# Fitting an antibody to a Leptospira anti-sigma factor antagonist

The target was an anti-sigma factor antagonist from Leptospira. Its binding site was mostly helical, with a hydrophobic patch beside polar and positively charged side chains.

Target sequence: MLIRSEIRENHIVLTVLEDILMDNSRDFHSEFEESMKTGNPEIISFFLGKVKFIDSSGIGIIIKVRNQVREKNGIVNIFGLNKSLNSVFRLSGLDKIVNLYTSEEFLSKYPIFQEFVDQNSK

Starting antibody Fv: VH: EVQLVQSGAEVKKPGASVKVSCKASGYTPGFYEDHWVRQAPGQGLEWIGGINLVLGLTYYRRKFQGRVTMTADTSTSTVYMELSSLRSEDTAVYYCARTVIPFLSPGQITTYWGQGTLVTVSS VL: DVQVTQSPSSLSASVGDRVTITCRSSQSIRGLSGRSYFSWYLHKPGKAPQLLIYDDSDRASGVPDRFSGSGSGTDFTLTISSLQPEDFATYYCLQEYGYTYTFGQGTKVEIK

Co-folded model of the target and the binder:
Amino acid sequence: MLIRSEIRENHIVLTVLEDILMDNSRDFHSEFEESMKTGNPEIISFFLGKVKFIDSSGIGIIIKVRNQVREKNGIVNIFGLNKSLNSVFRLSGLDKIVNLYTSEEFLSKYPIFQEFVDQNSK
Amino acid sequence: EVQLVQSGAEVKKPGASVKVSCKASGYTPGFYEDHWVRQAPGQGLEWIGGINLVLGLTYYRRKFQGRVTMTADTSTSTVYMELSSLRSEDTAVYYCARTVIPFLSPGQITTYWGQGTLVTVSS
Amino acid sequence: DVQVTQSPSSLSASVGDRVTITCRSSQSIRGLSGRSYFSWYLHKPGKAPQLLIYDDSDRASGVPDRFSGSGSGTDFTLTISSLQPEDFATYYCLQEYGYTYTFGQGTKVEIK
């Protein structure tokens, strides 16, 4: 299991449980597609607080997922990045095509997930 | 490792355009973004814009919006900057740069620079 | 566009001196367009600029620990704890704000 989902209204939060690497990127994408079958969410937020590393295959899957969501006029958020991964996303340019948040910023915009953030911020 | 080699010096008249090339050789061991920076005589460094080939994105400083175009030719590993409607104040050394984040050590940022290209705009 | 004011524009120092260079941004690092970060570069005539500090305080690959960056809000500082002969150069801060970058005007560090 690479992704755990929580849905509230039209917003799904996908907790990524492992690093996103070449060896698991295909399974990651399959689990993402399965998660999207329920509820027709319009806002998709990836919580990456448990992710330490991401390689070029992982970046490619995030771009692919983002494009799939955008084709349906959805929004892609990413939050909970550590400092090193935040630099990777910013310097690779991903911050220009997805919304990056700290957990505090995410909560400010989406207060319905207060309990989720409190339970997963550490 | 990564080497950036730029095209040679150019002399242009006001109103013309210039296209500077930047060829990357060697293996780039990580995520990267390419940038163009210039330095006019007696002046500091000035960022012009950048290009991300993987995402297909370009970004320009507002001052240059409408006069600059950045493109790439992946078959030759070459990035280009074209500046149009040249003025005497565009006389500068133009640099390309590549900022690299290694795949296995993302906290080890490195920037590689071309040798610079002098562009002189004179009547 | 963000404005960045760098000070001093020049300074004279001796080998072994502690040197401090400051940049002030017209925008907070927590502005409306997202995150803001500072970098510091060293530039010698006839050579390519060299990245010293990125993301406010992180040293780039191969940069000696006598170089440190710090700051908060709109004020950012490069400190050279013990100036060496190879450190006489012009220093630039670079602010990333949103998707664009702005250099400070530079600080020339000269031998006394």

All structures and binding outcomes here were computed predictions, and none was measured in an experiment. Numbering runs sequentially along each chain. Antibody residues are marked heavy or light, and the rest are the target's. Each trial was compared with the reference, the best design so far.

## Heavy CDR3 and the light-chain loops

Trial 1 combined heavy T99V and F103E. Heavy Thr99 had no lasting contact, while heavy Phe103 rested against target Ser56. With these mutations, the binder was expected to bind more tightly, and both were kept. Neither new side chain made a steady contact, leaving the gain unexplained.

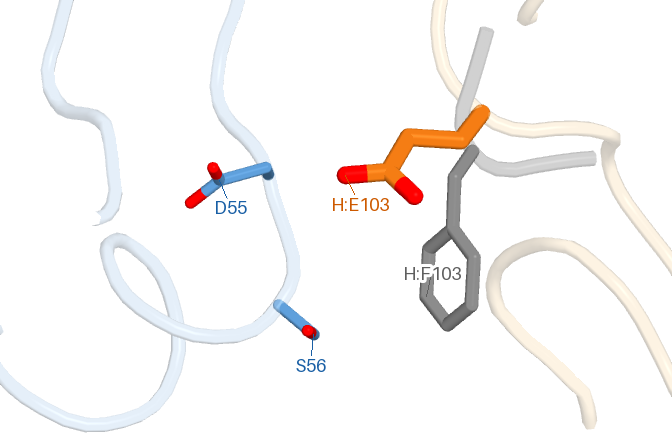
Heavy F103E near target Asp55 and Ser56, with the old side chain gray, the new one orange and the target blue. The close-ups each come from a single predicted structure, whose polar contacts are dashed; the discussion ignores those that don't recur across predictions.

Trial 2 made heavy V99Q and light S33Y, Y37E and D55W. Heavy Val99 lacked steady contacts and light Ser33 grazed Leu100. Light Tyr37 hydrogen-bonded to Asn86 and leaned on Arg90, while light Asp55 bonded to Ser87 and salt-bridged Arg90. Carrying these, the binder formed a far weaker predicted interaction than the reference, and they were dropped. No reliable pose emerged, perhaps because Arg90 had lost partners.

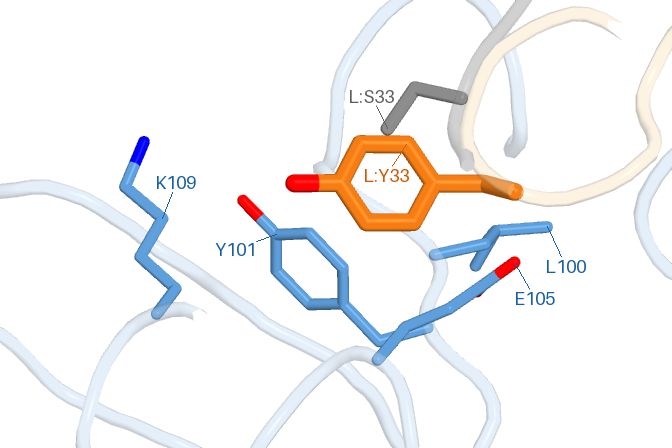
Light S33Y, laid onto the earlier design's pose, near target Leu100, Tyr101 and Glu105.

## Around the hydrophobic patch

Trial 3 paired heavy L55T and P106Y. The leucine had covered Ile63, Gly93 and Leu94, and the proline Val88. For this variant, expected binding was far weaker than the reference's, so it was discarded. Its pose was uncertain; a branched threonine or bulky tyrosine may have distorted a loop.

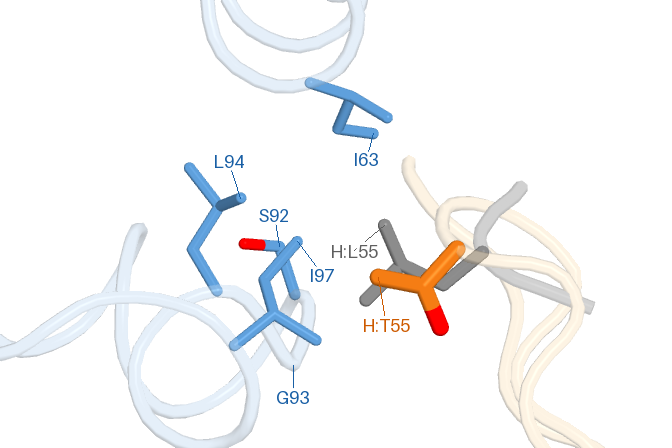
Heavy L55T near target Ile63, Gly93 and Leu94.

Trial 4 introduced heavy N52S, I101K and L104G. The asparagine had bonded to Ser92's backbone, the isoleucine lay against Val88 and Leu91, and the leucine had no steady partner. This variant was predicted to bind better and became the reference. Heavy Ser52 kept the backbone bond, heavy Gly104 brushed Phe53, and heavy Lys101 lay along Ser87 and hydrogen-bonded to Ser84. Lysine's long stem and polar tip may have suited those serines, although heavy Pro106 left Val88 and light Arg35 lost its salt bridge to Glu105.

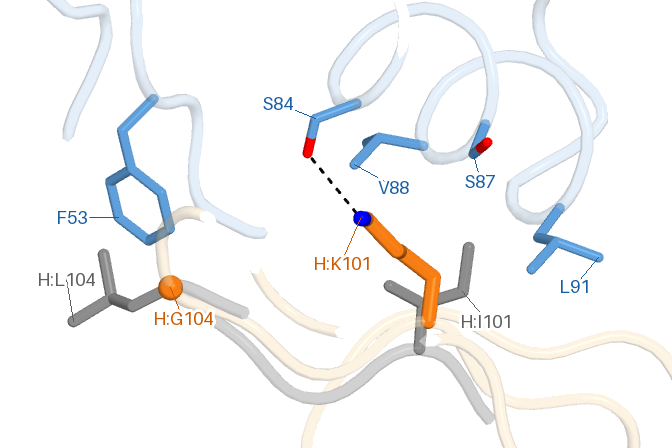
Heavy I101K and L104G near target Phe53, Ser84 and Ser87.

Trial 5 tried heavy E33A, S52N and E103S with light L32S. Heavy Glu33 had touched Leu91 and salt-bridged Lys96, heavy Ser52 bonded to Ser92, heavy Glu103 now reached Phe53, Asp55 and Ser56, and light Leu32 met Glu105. The predicted binding call was no real change, so the reference stayed. The Lys96 bridge and the contacts of heavy 103 and light 32 vanished. Possibly in compensation, heavy Asn52 bonded to the Leu91 and Ser92 backbones, and light Arg35 regained Glu105.

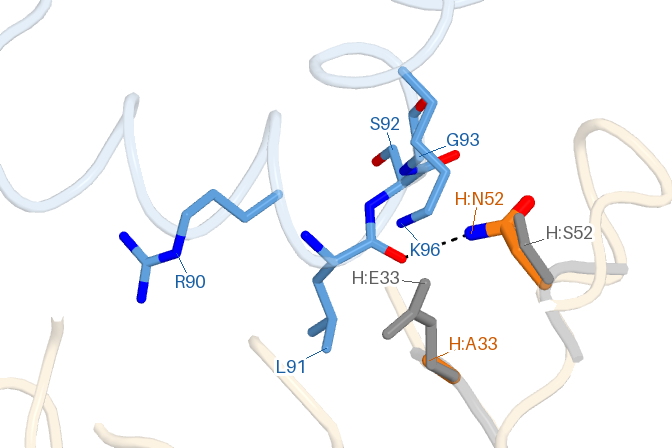
Heavy S52N and E33A near target Leu91, Ser92 and Lys96.

Trial 6 made heavy E33S and I109Q with light I29S and S33G. Heavy Glu33 had held Leu91 and Lys96, heavy Ile109 grazed Ser87 and Leu91, light Ile29 lacked a partner, and light Ser33 skimmed Leu100 and Glu105. With these mutations, tighter binding was expected, and all were carried forward. The new residues made glancing contacts at most, but light Asp55 gained a backbone hydrogen bond with Lys83 and light Glu96 settled against Arg90. Better light-chain seating may have outweighed the lost Lys96 bridge.

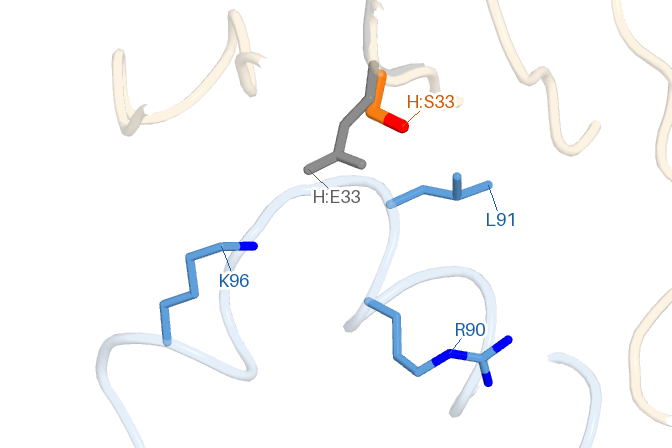
Heavy E33S near target Arg90, Leu91 and Lys96.

## Heavy CDR2 and the charged rim

Trial 7 paired heavy L55Q with light G33V. The leucine had contacted Ile63, Gly93, Leu94 and Ile97, and the glycine just reached Leu100. Carrying both, the binder roughly matched the reference's predicted binding, and neither was kept. Heavy Gln55 only skimmed the patch and light Val33 had no steady contact, while heavy Gln109 gained a bond to Ser87. Close packing at heavy 55 seemed dispensable.

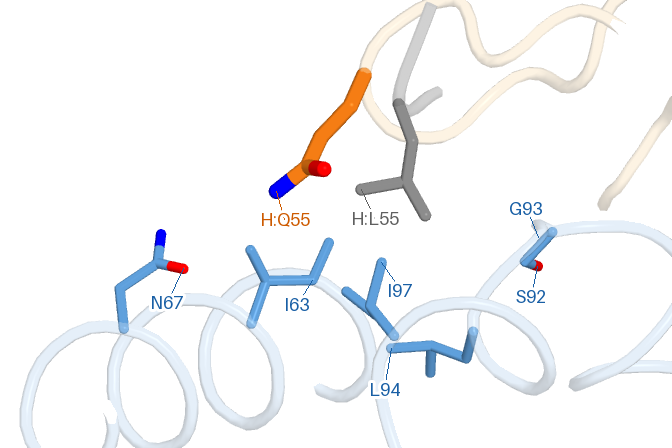
Heavy L55Q near target Ile63, Asn67 and Ile97.

Trial 8 combined heavy L55M, at that same leucine, with light S57D, where serine had grazed Lys83. Expected binding was stronger, making this variant the reference. Heavy Met55 lay against Ile63, Gly93 and Ile97, and light Asp57 salt-bridged Lys83. The added charge pair was a plausible cause, though it was not tested alone.

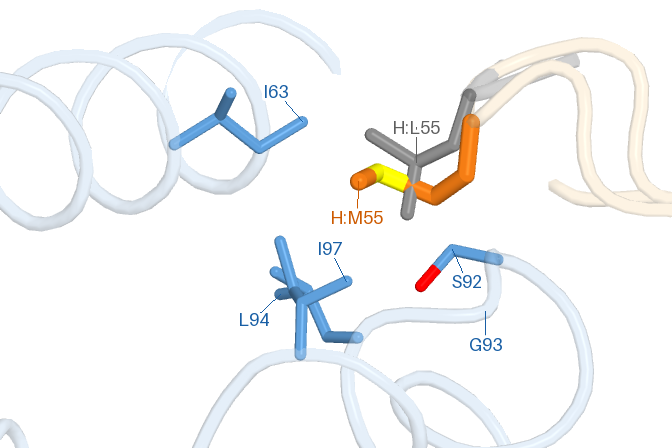
Heavy L55M near target Ile63, Gly93 and Ile97.

Trial 9 made heavy M55L and light R35Q. The methionine had covered Ile63, Gly93 and Ile97, while the arginine had no steady partner. This variant was predicted to bind worse and was set aside. The leucine also reached Ser92 and Leu94, and light Gln35 hydrogen-bonded to Glu105, but light Asp55 lost its Ser87 bond, suggesting a shifted light chain.

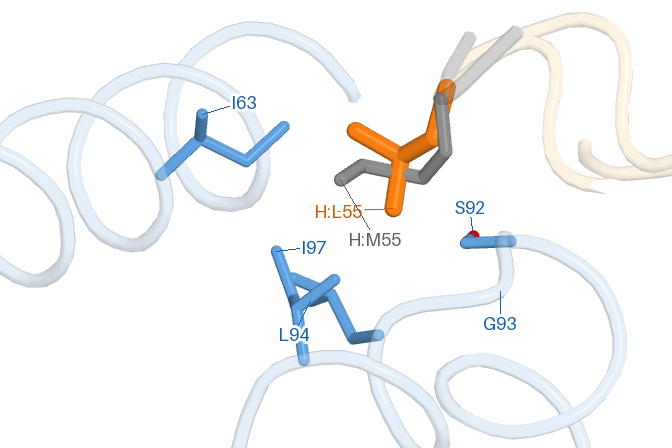
Heavy M55L near target Ile63, Leu94 and Ile97.

## Heavy CDR3 and the basic side chains

Trial 10 paired heavy S105A with light R30L. The serine had brushed Phe53, and the arginine made no lasting contact. The computed binding call was essentially no change, and the reference stood. Neither replacement engaged the target. New packing of heavy Val54 on Ile63 perhaps offset lost hydrogen bonds to Ser92 and Ser84.

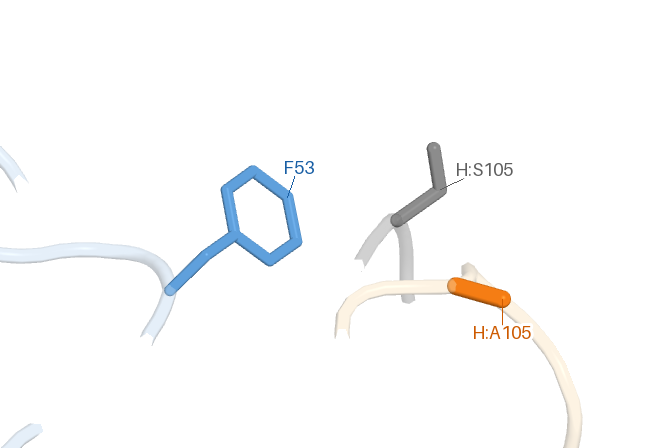
Heavy S105A near target Phe53.

Trial 11 introduced heavy Y59R and P106Q with light D57L and E96D. Heavy Tyr59 had rested on Lys96, heavy Pro106 lacked a partner, light Asp57 bridged Lys83, and light Glu96 bridged and pressed against Arg90. With these mutations, the binder was expected to bind far less tightly, and they were dropped. Heavy Arg59 put positive charge beside Lys96, light Leu57 gave up its bridge, and the shorter light Asp96 kept its bridge without the packing. Poorer charge matching probably outweighed contacts gained elsewhere.

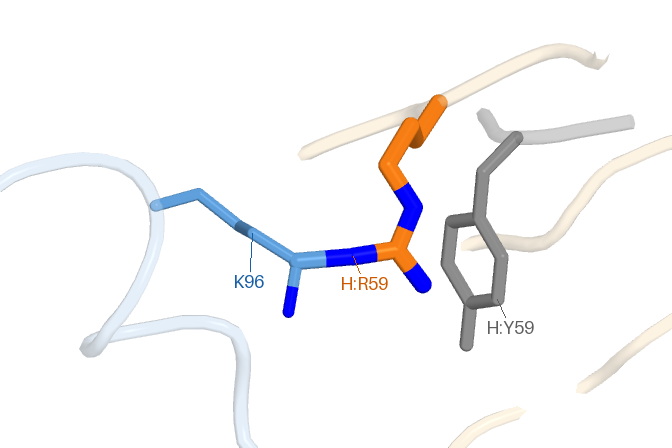
Heavy Y59R near target Lys96.

Trial 12 combined heavy K101H with light D55T, D57W and E96D. The lysine had contacted Ser84, Ser87 and Val88, while the light-chain acids together held Lys83, Ser87 and Arg90. Carrying these, the binder formed a far weaker modelled interaction than the reference and was discarded. It had no dependable pose, but removing acids opposite Lys83 and Arg90 was a likely contributor.

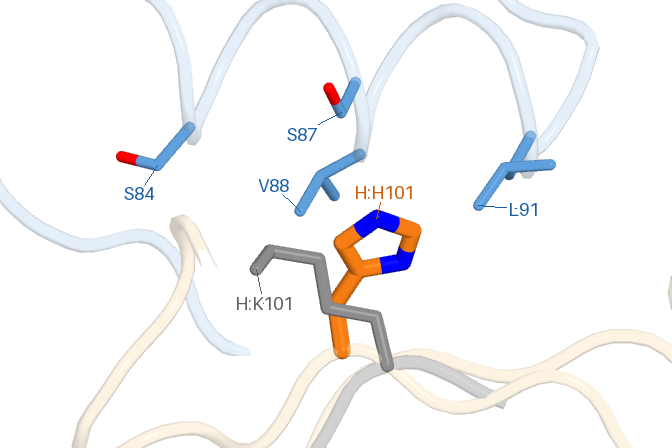
Heavy K101H near target Ser84, Ser87 and Val88.

## Light CDR1 and the heavy-chain loops

Trial 13 made heavy S105A with light G31D and R35Q. Of the old residues, only the serine had even a slight contact, with Phe53. Expected binding was weaker than the reference's, so nothing was kept. The alanine still grazed Phe53 and light Gln35 bonded to Glu105, but light Glu96 lost its packing against Arg90, possibly a poor trade.

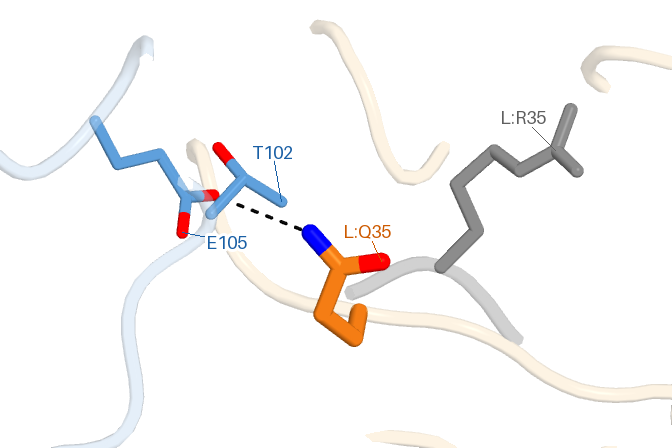
Light R35Q near target Thr102 and Glu105.

Trial 14 paired heavy Q108T with light R35Q, both at residues without steady contacts. This variant was predicted to bind worse and was dropped. The threonine found no partner, light Gln35 again bonded to Glu105, and heavy Lys101 lost its Ser84 bond. Although never isolated, R35Q recurred across these losses and may have tugged the interface out of alignment.

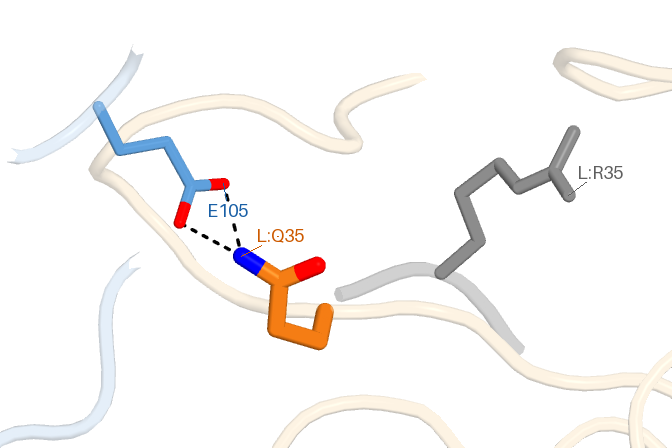
Light R35Q near target Glu105.

Trial 15 tried heavy K101Y and P106D with light R30L and L32S. The lysine had engaged Ser84, Ser87 and Val88, the leucine skimmed Leu100 and Glu105, and the others lacked partners. The predicted binding call was about even, so the reference remained. Heavy Tyr101 reproduced the lysine's contacts and the other replacements made no steady ones, suggesting that reach and a polar tip mattered more than charge.

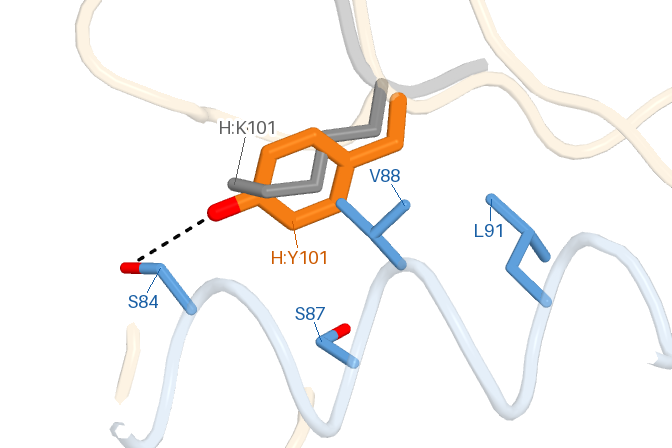
Heavy K101Y near target Ser84, Ser87 and Val88.

Trial 16 combined heavy M55L and light L32S. The methionine had covered Ile63, Gly93 and Ile97, and the light-chain leucine grazed Leu100 and Glu105. With both, the binder was expected to bind about as tightly, and neither was adopted. Heavy Leu55 rested only on Ile97, and light Ser32 had no steady contact. This tolerance hinted that light S57D had driven trial 8's gain.

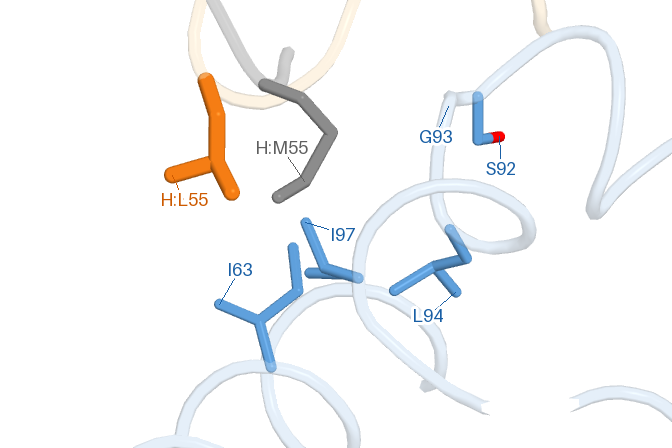
Heavy M55L near target Ile63, Gly93 and Ile97.

## The whole interface

The best design came from trial 8, with a confidently modelled interface and far better predicted binding than the start. It carried heavy E33S, N52S, L55M, T99V, I101K, F103E, L104G and I109Q, plus light I29S, S33G and S57D.

Final sequence: VH: EVQLVQSGAEVKKPGASVKVSCKASGYTPGFYSDHWVRQAPGQGLEWIGGISLVMGLTYYRRKFQGRVTMTADTSTSTVYMELSSLRSEDTAVYYCARVVKPEGSPGQQTTYWGQGTLVTVSS VL: DVQVTQSPSSLSASVGDRVTITCRSSQSSRGLGGRSYFSWYLHKPGKAPQLLIYDDDDRASGVPDRFSGSGSGTDFTLTISSLQPEDFATYYCLQEYGYTYTFGQGTKVEIK

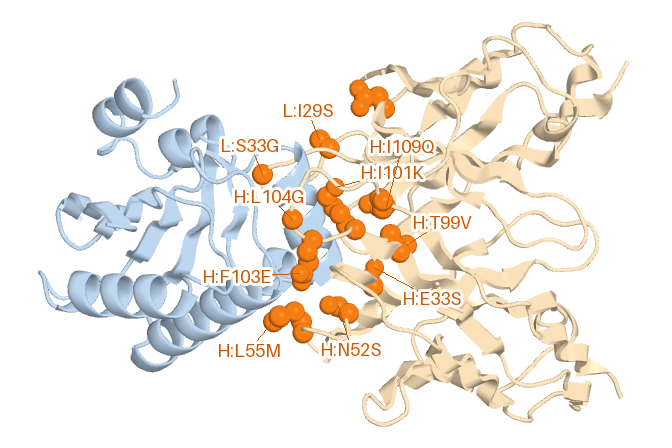
The final complex, with the target pale blue, the binder pale orange and mutated side chains as orange spheres.

The predictions favored acids at light 55, 57, 58 and 96 facing target Lys83 and Arg90, with tyrosines at light 37, light 99 and heavy 59 lying against Arg90 and Lys96. Over the hydrophobic patch, the best design kept an aromatic at heavy 31, never varied, while methionine, leucine or even glutamine served at heavy 55. Serine or asparagine at heavy 52 suited Ser92's backbone, and a long, polar-tipped side chain at heavy 101 suited Ser84.

Judging from mutations made in groups, the predictions argued against stripping the light-chain acids, placing positive charge beside Lys96, combining heavy L55T with P106Y, or putting glutamine at light 35, despite its new hydrogen bond.